Engineer: The target is a bacterial PIN domain nuclease, with this sequence: MKLLLDTHAALWWVSDDDRFGTTAERLMLASDAQVLLSAVVMWEITVKQALGKLTVPPTWSQTLLAGGANELPITLRHAAKVGDLPDHHRDPFDRLLVAQALTEDAILLSRVPALHAYGAAIAW

The starting binder is a 91-residue minibinder: DDEDEDEEMDADLNELKSGNVSDWTVYRILDKASLYKEKAKNRYRAQLEKVKKNPDDEEEKEELEKRRERYRKAYKAFMKVFLAVKEYEAQ

Structure prediction before any mutation:
């Protein structure tokens, strides 16, 4: 069962934050969970840090990988899939994460209600 | 006792955060947290196989939930220790 973390999900999981969703937590701990850490999440964090909009533990990604997450690169298939998405949401990071979730048959772990409109499996 | 393991992990995390530790102690604590997580994961997976073989056994299902919670705690404790070790390395 492939699980794709959005940016807040990744940060709240690594920091043991109570805002992490109860359903998402049960999925993360399932014996067959395959947790994916997308390069999109790193990109969003890097952009937001440069803008002064986000502060994260410097080793957040190393910590998730050490816990058993697997890196998911951005592929041509992921990028092409974005073009198939309806025009519901303007955030390019969210659109690419949804494209990855659809392409990889992954459940996207996200609290963002607007993402349900794209038809990806969403849990929180 | 699961409570004893929790207390030990909390004490280890506090020791790391004190900043008055040797390299040997830091990496011993990290290794212990990693082994604790793997032990809890393996016990959970083994119990899941028991429940699959006996799906109507309510005692085994109750044990499965206990081991799942144990694994949850161990996973989160490992991440806290890992973050603390990385902060130590950055000094």
């Amino acid at each position: 069962m492939k699980l794709l973390l959005d940016t807040h999900a990744a940060l709240w999981w690594v920091s043991d934050d109570d805002r992490f969703g109860t359903t998402a937590e049960r999925l993360m701990l399932a014996s067959d969970a395959q947790v994916l850490l997308s390069a999109v999440v790193m990109w969003e964090i890097t952009v937001k840090q440069a803008l002064g909009k986000l502060t994260v533990p410097p080793t957040w990604s190393q910590t998730l990988l050490a816990g058993g997450a697997n890196e998911l690169p951005i592929t041509l298939r992921h990028a092409a899939k974005v073009g198939d998405l309806p025009d519901h949401h303007r955030d390019p990071f969210d659109r690419l994460l949804v494209a990855q979730a659809l392409t990889e048959d992954a459940i996207l772990l996200s609290r963002v209600p607007a993402l349900h409109a794209y038809g990806a499996a969403i849990a929180w | 006792d699961d409570e004893d393991e929790d207390e030990e992990m909390d004490a280890d995390l506090n020791e790391l955060k004190s900043g008055n530790v040797s390299d040997w102690t830091v990496y011993r604590i990290l290794d212990k947290a990693s082994l604790y997580k793997e032990k809890a994961k393996n016990r959970y997976r083994a119990q899941l196989e028991k429940v699959k073989k006996n799906p109507d056994d309510e005692e085994e299902k109750e044990e499965l939930e206990k081991r799942r919670e144990r694994y949850r705690k161990a996973y989160k404790a490992f991440m806290k220790v890992f973050l603390a070790v990385k902060e130590y390395e950055a000094q």

Analyst: All the structures and binding effects we discuss are computed predictions, not measurements.

Engineer: The first design mutates the binder from Y to W at position 44, in helix 2, where the tyrosine grazes target L29, A30 and S31. What happens?

Analyst: It scores below the starting design, which remains our reference, the best so far. No reliable binding pose emerges, so I can only suggest that tryptophan is too bulky here.

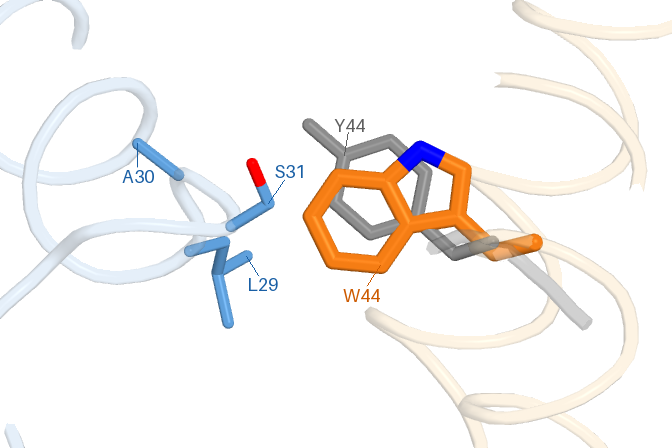
Y to W at position 44 near target L29, A30 and S31, with the old side chain gray, the new one orange and target residues blue. Dashes in these pictures mark polar contacts in a single prediction; some don't hold up in repeat predictions, and the text doesn't count them.

Engineer: What about M to D at position 9, K to L at 37 and K to E at 80? M9 has no stable target contact, K37 brushes target G67, and K80 forms a salt bridge with target D16.

Analyst: Predicted binding weakens sharply, and the pose is uncertain. Glutamate at 80 would face another negative charge, a plausible cause, though the other mutations may contribute.

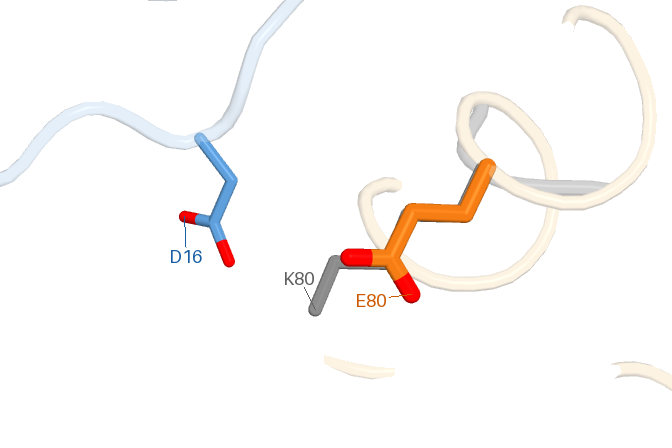
K to E at position 80 near target D16, with the variant overlaid on the earlier design's pose.

Engineer: Take R to E at position 45, K to S at 76 and F to K at 78. R45 hydrogen-bonds to the target's S31 backbone. K76 lies against target W13 and pairs with D16 and E25, while F78 covers target A66 and G67.

Analyst: This scores below the reference, with no dependable pose. Giving up salt bridges and putting a charge on a nonpolar patch could both hurt, but I can't separate the mutations.

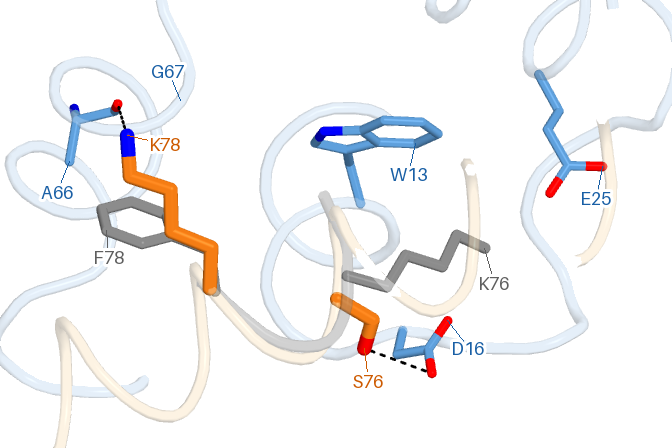
K to S at position 76 and F to K at 78, with target W13, D16, E25, A66 and G67.

Engineer: And Y to V at position 71, in helix 3? The tyrosine rests on target L29.

Analyst: That alone is predicted to weaken binding greatly. The binder has no convincing placement. Valine is probably too short to cover the leucine as a ring does.

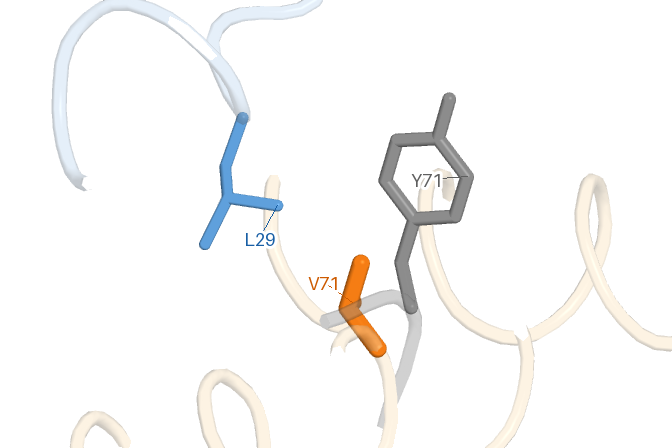
Y to V at position 71 beside target L29.

Engineer: Next door is R to G at position 72. The arginine packs against target E25 and L29 and makes a salt bridge with E25.

Analyst: The design scores above the reference and replaces it. G72 only skims L29, while binder K37 now packs against target G67. Losing a salt bridge and putting glycine in a helix usually cost something, so perhaps removing the long side chain lets the binder settle better.

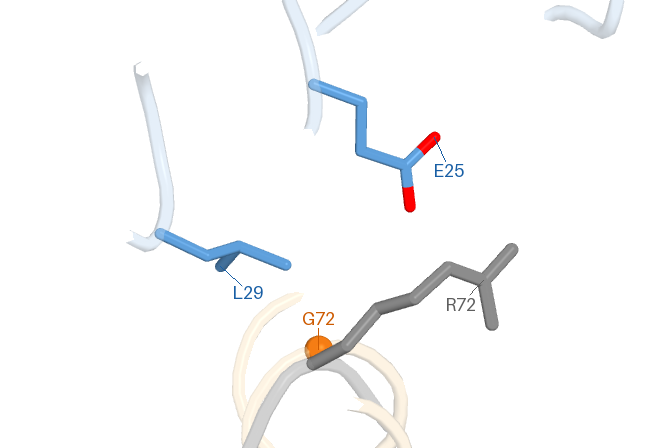
R to G at position 72 beside target E25 and L29.

Engineer: With G72 kept, consider Y to I at position 75, F to Y at 78 and K to D at 86. Y75 contacts target W13 and G67, hydrogen-bonding to the latter's backbone. F78 sits on target A66 and G67, and K86 on target T59.

Analyst: It falls far below the reference, and the pose is unresolved. Isoleucine's branching, the added hydroxyl or the short, acidic aspartate could each disrupt packing.

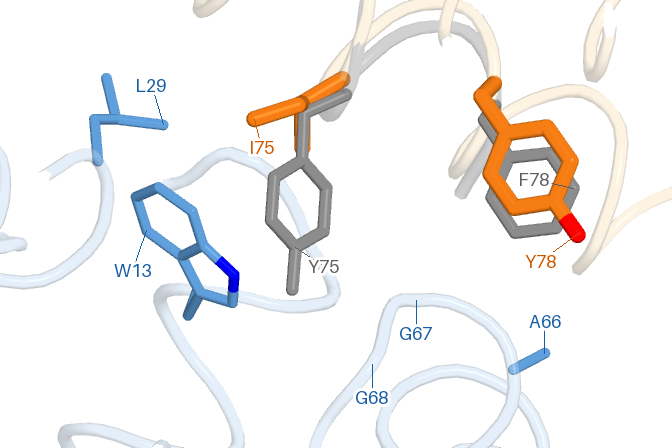
Y to I at position 75 and F to Y at 78, overlaid on the earlier pose, with target W13, L29, A66, G67 and G68.

Engineer: Suppose we make G to R at position 72, L to R at 83 and E to A at 87. G72 skims target L29, L83 packs against target T63, and E87 has no lasting contact.

Analyst: Binding is predicted to weaken. R72 meets E25 and L29 again, R83 hydrogen-bonds to the target's V14 backbone, and A87 stays clear. Binder K80 loses target D16, and binder K37 loses target G67. Restoring R72 may undo the earlier gain, and a charge may suit 83 poorly.

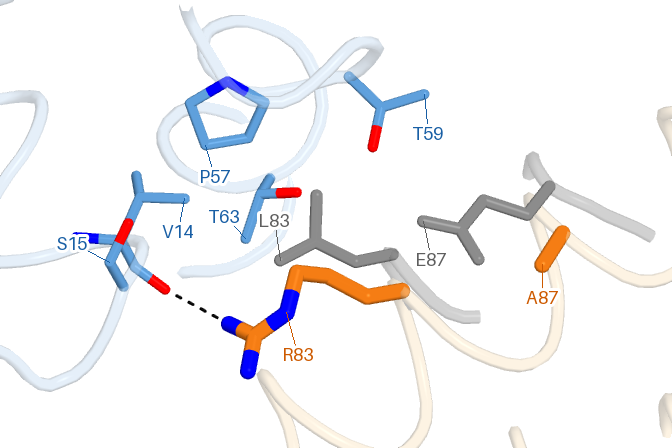
L to R at position 83 and E to A at 87, with target V14, S15, P57, T59 and T63.

Engineer: How about F to M at position 78 and K to M at 86? The old residues contact target A66 and G67, and target T59, respectively.

Analyst: The pair scores far below the reference, without a trustworthy pose. A flat ring may cover those small target residues better than flexible methionine, but losing the lysine could matter too.

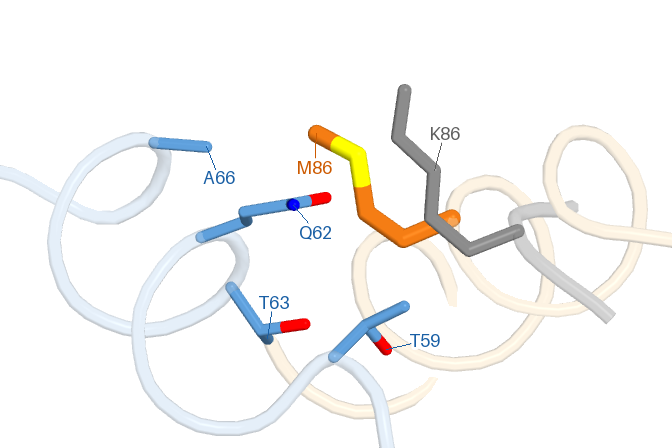
K to M at position 86, with target T59, Q62, T63 and A66.

Engineer: Now Y to K at position 44, R to Q at 68 and G to I at 72. Y44 touches target S31, R68 lies against target R26 despite their like charges, and G72 is just within reach of target L29.

Analyst: Predicted binding is much weaker, and no clear pose appears. Any relief of repulsion at 68 fails to rescue it. Lost ring packing at 44 or renewed bulk at 72 might be responsible.

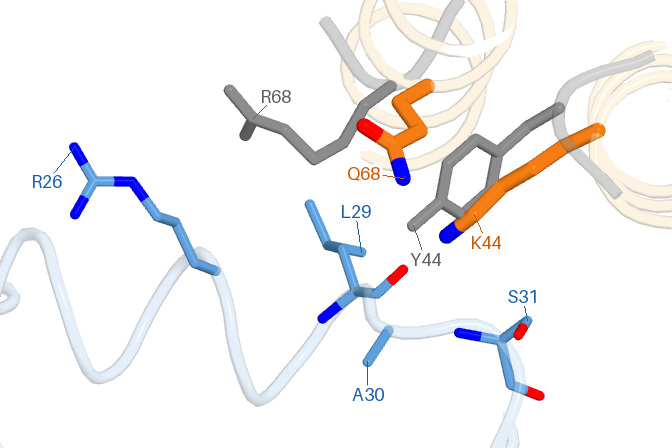
Y to K at position 44 and R to Q at 68, with target R26, L29, A30 and S31.

Engineer: What do E to D at position 38 and Y to W at 71 do? E38 makes no consistent contact, and Y71 leans on target L29.

Analyst: They score level with the reference, so neither is kept. D38 remains uninvolved. W71 packs against L29 and hydrogen-bonds to its backbone, while binder K37 slips off target G67. Unlike valine, another aromatic residue seems acceptable at 71.

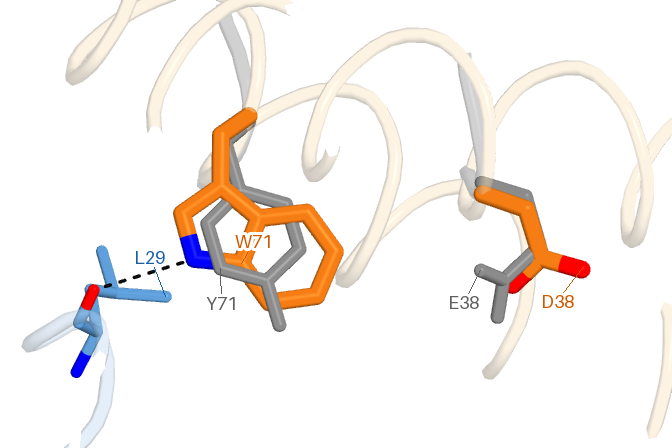
Y to W at position 71 and E to D at 38, with target L29.

Engineer: And L to M at position 83 alone, where leucine contacts target T63?

Analyst: This is predicted to strengthen binding and becomes the reference. M83 still contacts T63, so the contacts don't explain the gain. An unbranched nonpolar chain may simply fit more comfortably.

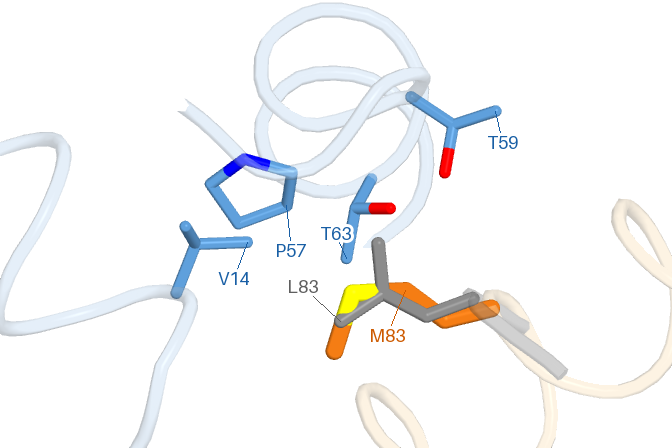
L to M at position 83, with target V14, P57, T59 and T63.

Engineer: Then take Y to L at position 44 and R to K at 68. Y44 lightly touches target L29, A30 and S31, and R68 presses against target R26.

Analyst: The design lands far below the reference. L44 packs against S31, but K68 has no stable contact, and binder K80 stops packing against target D16. Arginine's broad end may offer useful packing despite its charge, although the mutation at 44 clouds that inference.

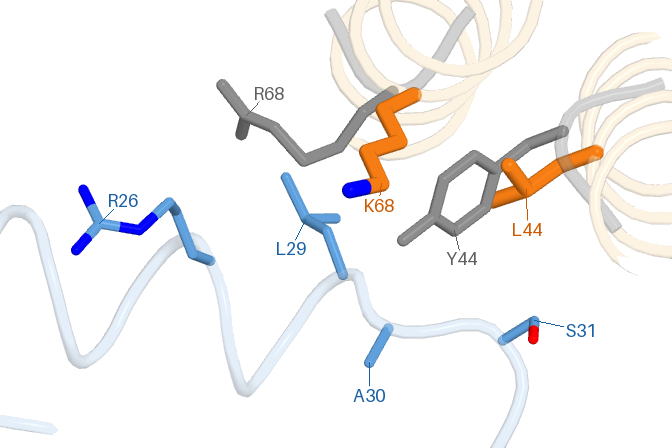
Y to L at position 44 and R to K at 68, with target R26, L29, A30 and S31.

Engineer: What about M to L at position 79, F to L at 82 and M to V at 83? On the target, M79 contacts W13, V14 and T63, F82 covers Q62, T63 and A66, and M83 meets T63.

Analyst: A large loss of binding is predicted. L79 retains only W13, L82 only A66, and V83 hardly reaches V14 and T63. Binder K37, Y75 and F78 also lose contacts around target A66 and G67. These shorter side chains apparently leave the patch underfilled.

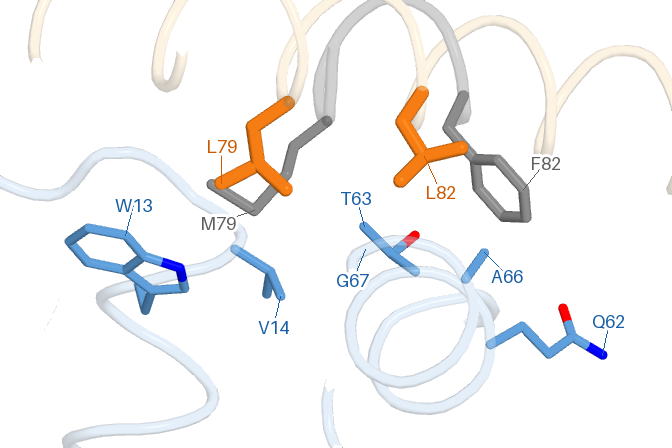
F to L at position 82 and M to L at 79, with target W13, V14, Q62, T63, A66 and G67.

Engineer: Consider Y to H at position 44 and Y to L at 75. Y44 grazes target L29, A30 and S31. Y75 packs against target W13, L29 and G67 and hydrogen-bonds to the G67 backbone.

Analyst: Together they score above the reference, and both carry forward. H44 hydrogen-bonds to the L29 backbone and packs against A30 and S31, while L75 keeps the G67 packing. Binder R68 gains target L29 and binder K76 gains target W13, though binder K37 loses a hydrogen bond to G67. A compact polar ring may suit the backbone near 44, but either mutation could drive the gain.

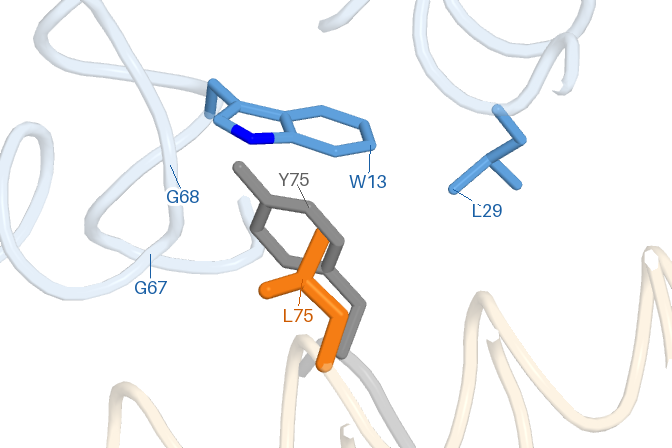
Y to L at position 75, with target W13, L29, G67 and G68.

Engineer: Does K to T at position 39 matter? That helix 2 lysine has no regular target contact.

Analyst: Predicted binding is essentially unchanged, and the reference stays. Threonine makes no contact either, which probably explains it.

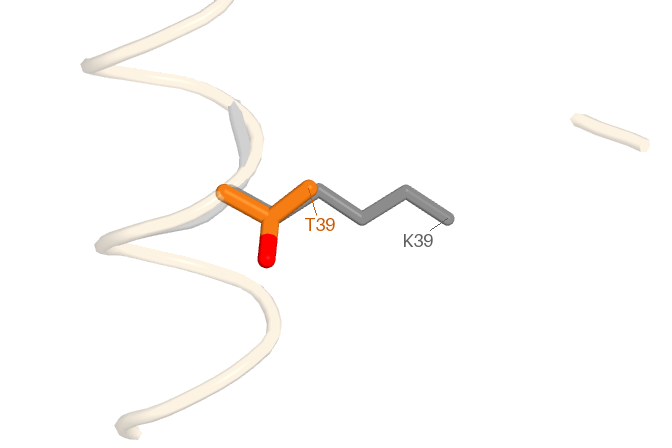
K to T at position 39, with no target residue close enough to draw.

Engineer: And K to R at position 61, a helix 3 residue also off the interface?

Analyst: It scores about even and isn't adopted. R61 doesn't engage the target, and binder H44 loses its packing on target A30 at no evident cost.

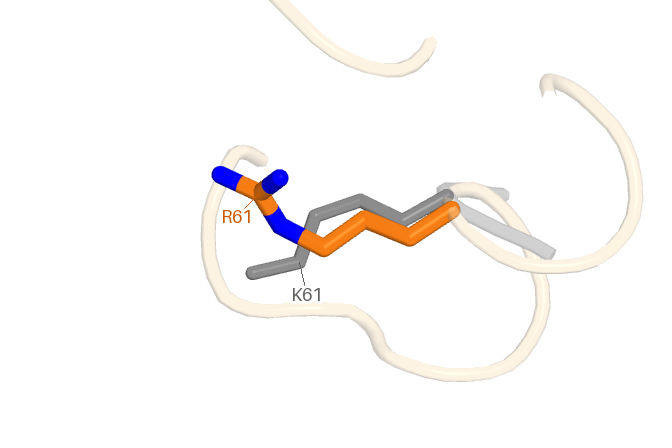
K to R at position 61, with no target residue in drawing range.

Engineer: Next are K to M at position 37, L to A at 48 and Y to W at 71. K37 brushes target A66, L48 brushes target S31, and Y71 rests on target L29.

Analyst: The combination is predicted to strengthen binding, making it the new reference. M37 lightly touches A66 and G67, A48 still grazes S31, and W71 stays on L29. Binder M83 also gains target V14. W71 brought no gain in its earlier setting, so the benefit may come from the other mutations or the combination.

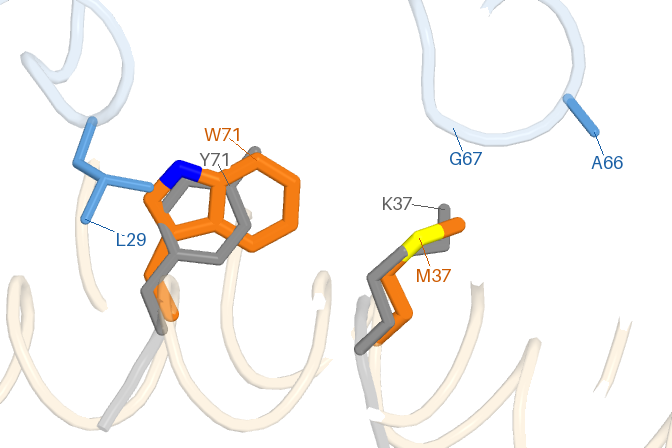
Y to W at position 71 and K to M at 37, with target L29, A66 and G67.

Engineer: What of D to S at position 1 and E to A at 49? They sit at the N-terminus and in helix 2, neither steadily touching the target.

Analyst: The design ties with the reference, which we keep. Both replacements stay off the target, so these charges seem unimportant for predicted binding.

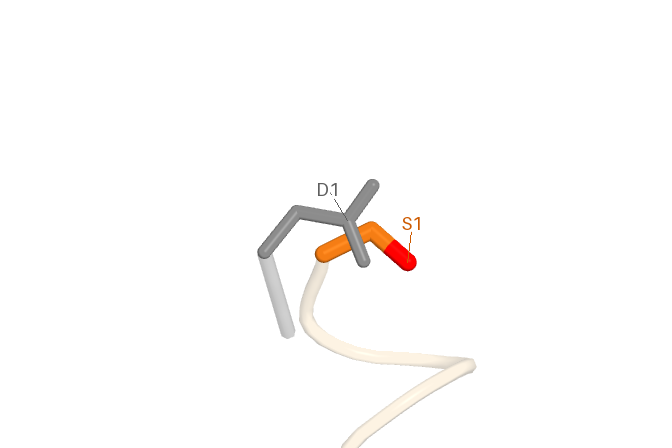
D to S at position 1, with no target residue near enough to show.

Engineer: And A to T at position 74, in helix 3, where alanine has no persistent contact?

Analyst: There is no appreciable predicted change, so alanine stays. Threonine likewise makes no contact, presumably because this position faces away.

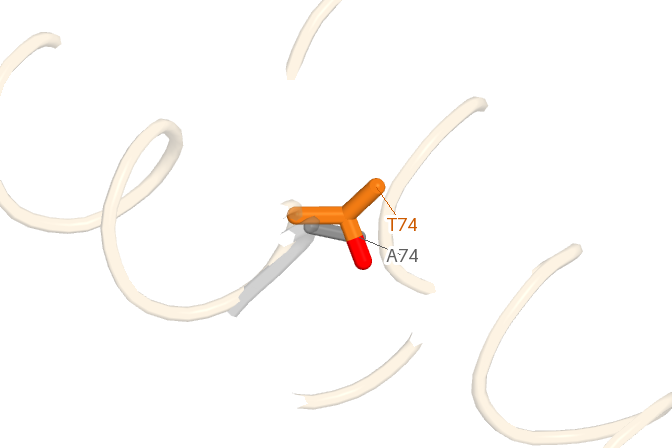
A to T at position 74, with no target residue nearby to draw.

Engineer: Which design is best overall?

Analyst: The one carrying M37, H44, A48, W71, G72, L75 and M83. It scores far above the start and has a confidently predicted interface: DDEDEDEEMDADLNELKSGNVSDWTVYRILDKASLYMEKAKNRHRAQAEKVKKNPDDEEEKEELEKRRERWGKALKAFMKVFMAVKEYEAQ

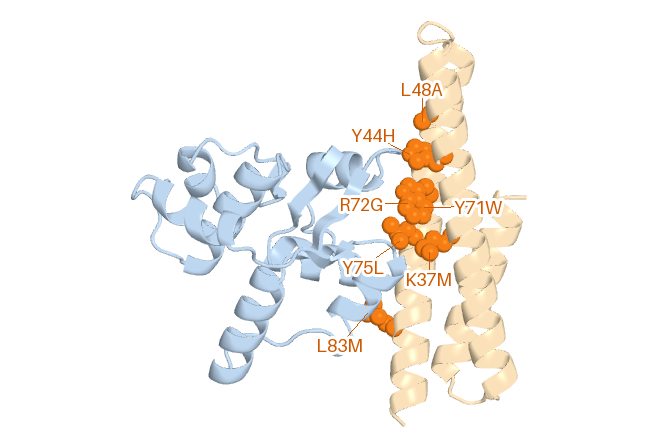
The final complex, with the target pale blue, the binder pale orange and side chains that differ from the start as orange spheres.

Engineer: So what does this target want from a binder?

Analyst: The predictions favor a largely nonpolar face on helix 3. Binder position 71 prefers an aromatic ring on target L29. Binder L75, F78, M79, F82 and M83 cover the target patch formed by W13, V14, Q62, T63, A66 and G67, with rings at 78 and 82 and long, flexible chains at 79 and 83. Glycine is favored over arginine at 72.

Around that face, the best design keeps K76 pairing with target D16 and E25, K80 with target D16, and E65 with target R26. Binder R68 packs against target L29, binder K86 against target T59, and binder H44 hydrogen-bonds to the target's L29 and S31 backbone.

The predictions argue against valine at 71 and tryptophan at 44. They also discourage shortening 79, 82 and 83 together, replacing F78 or R68, and placing an acid opposite target D16, though those lessons come from combined mutations. Changing only residues off the interface offers little predicted benefit.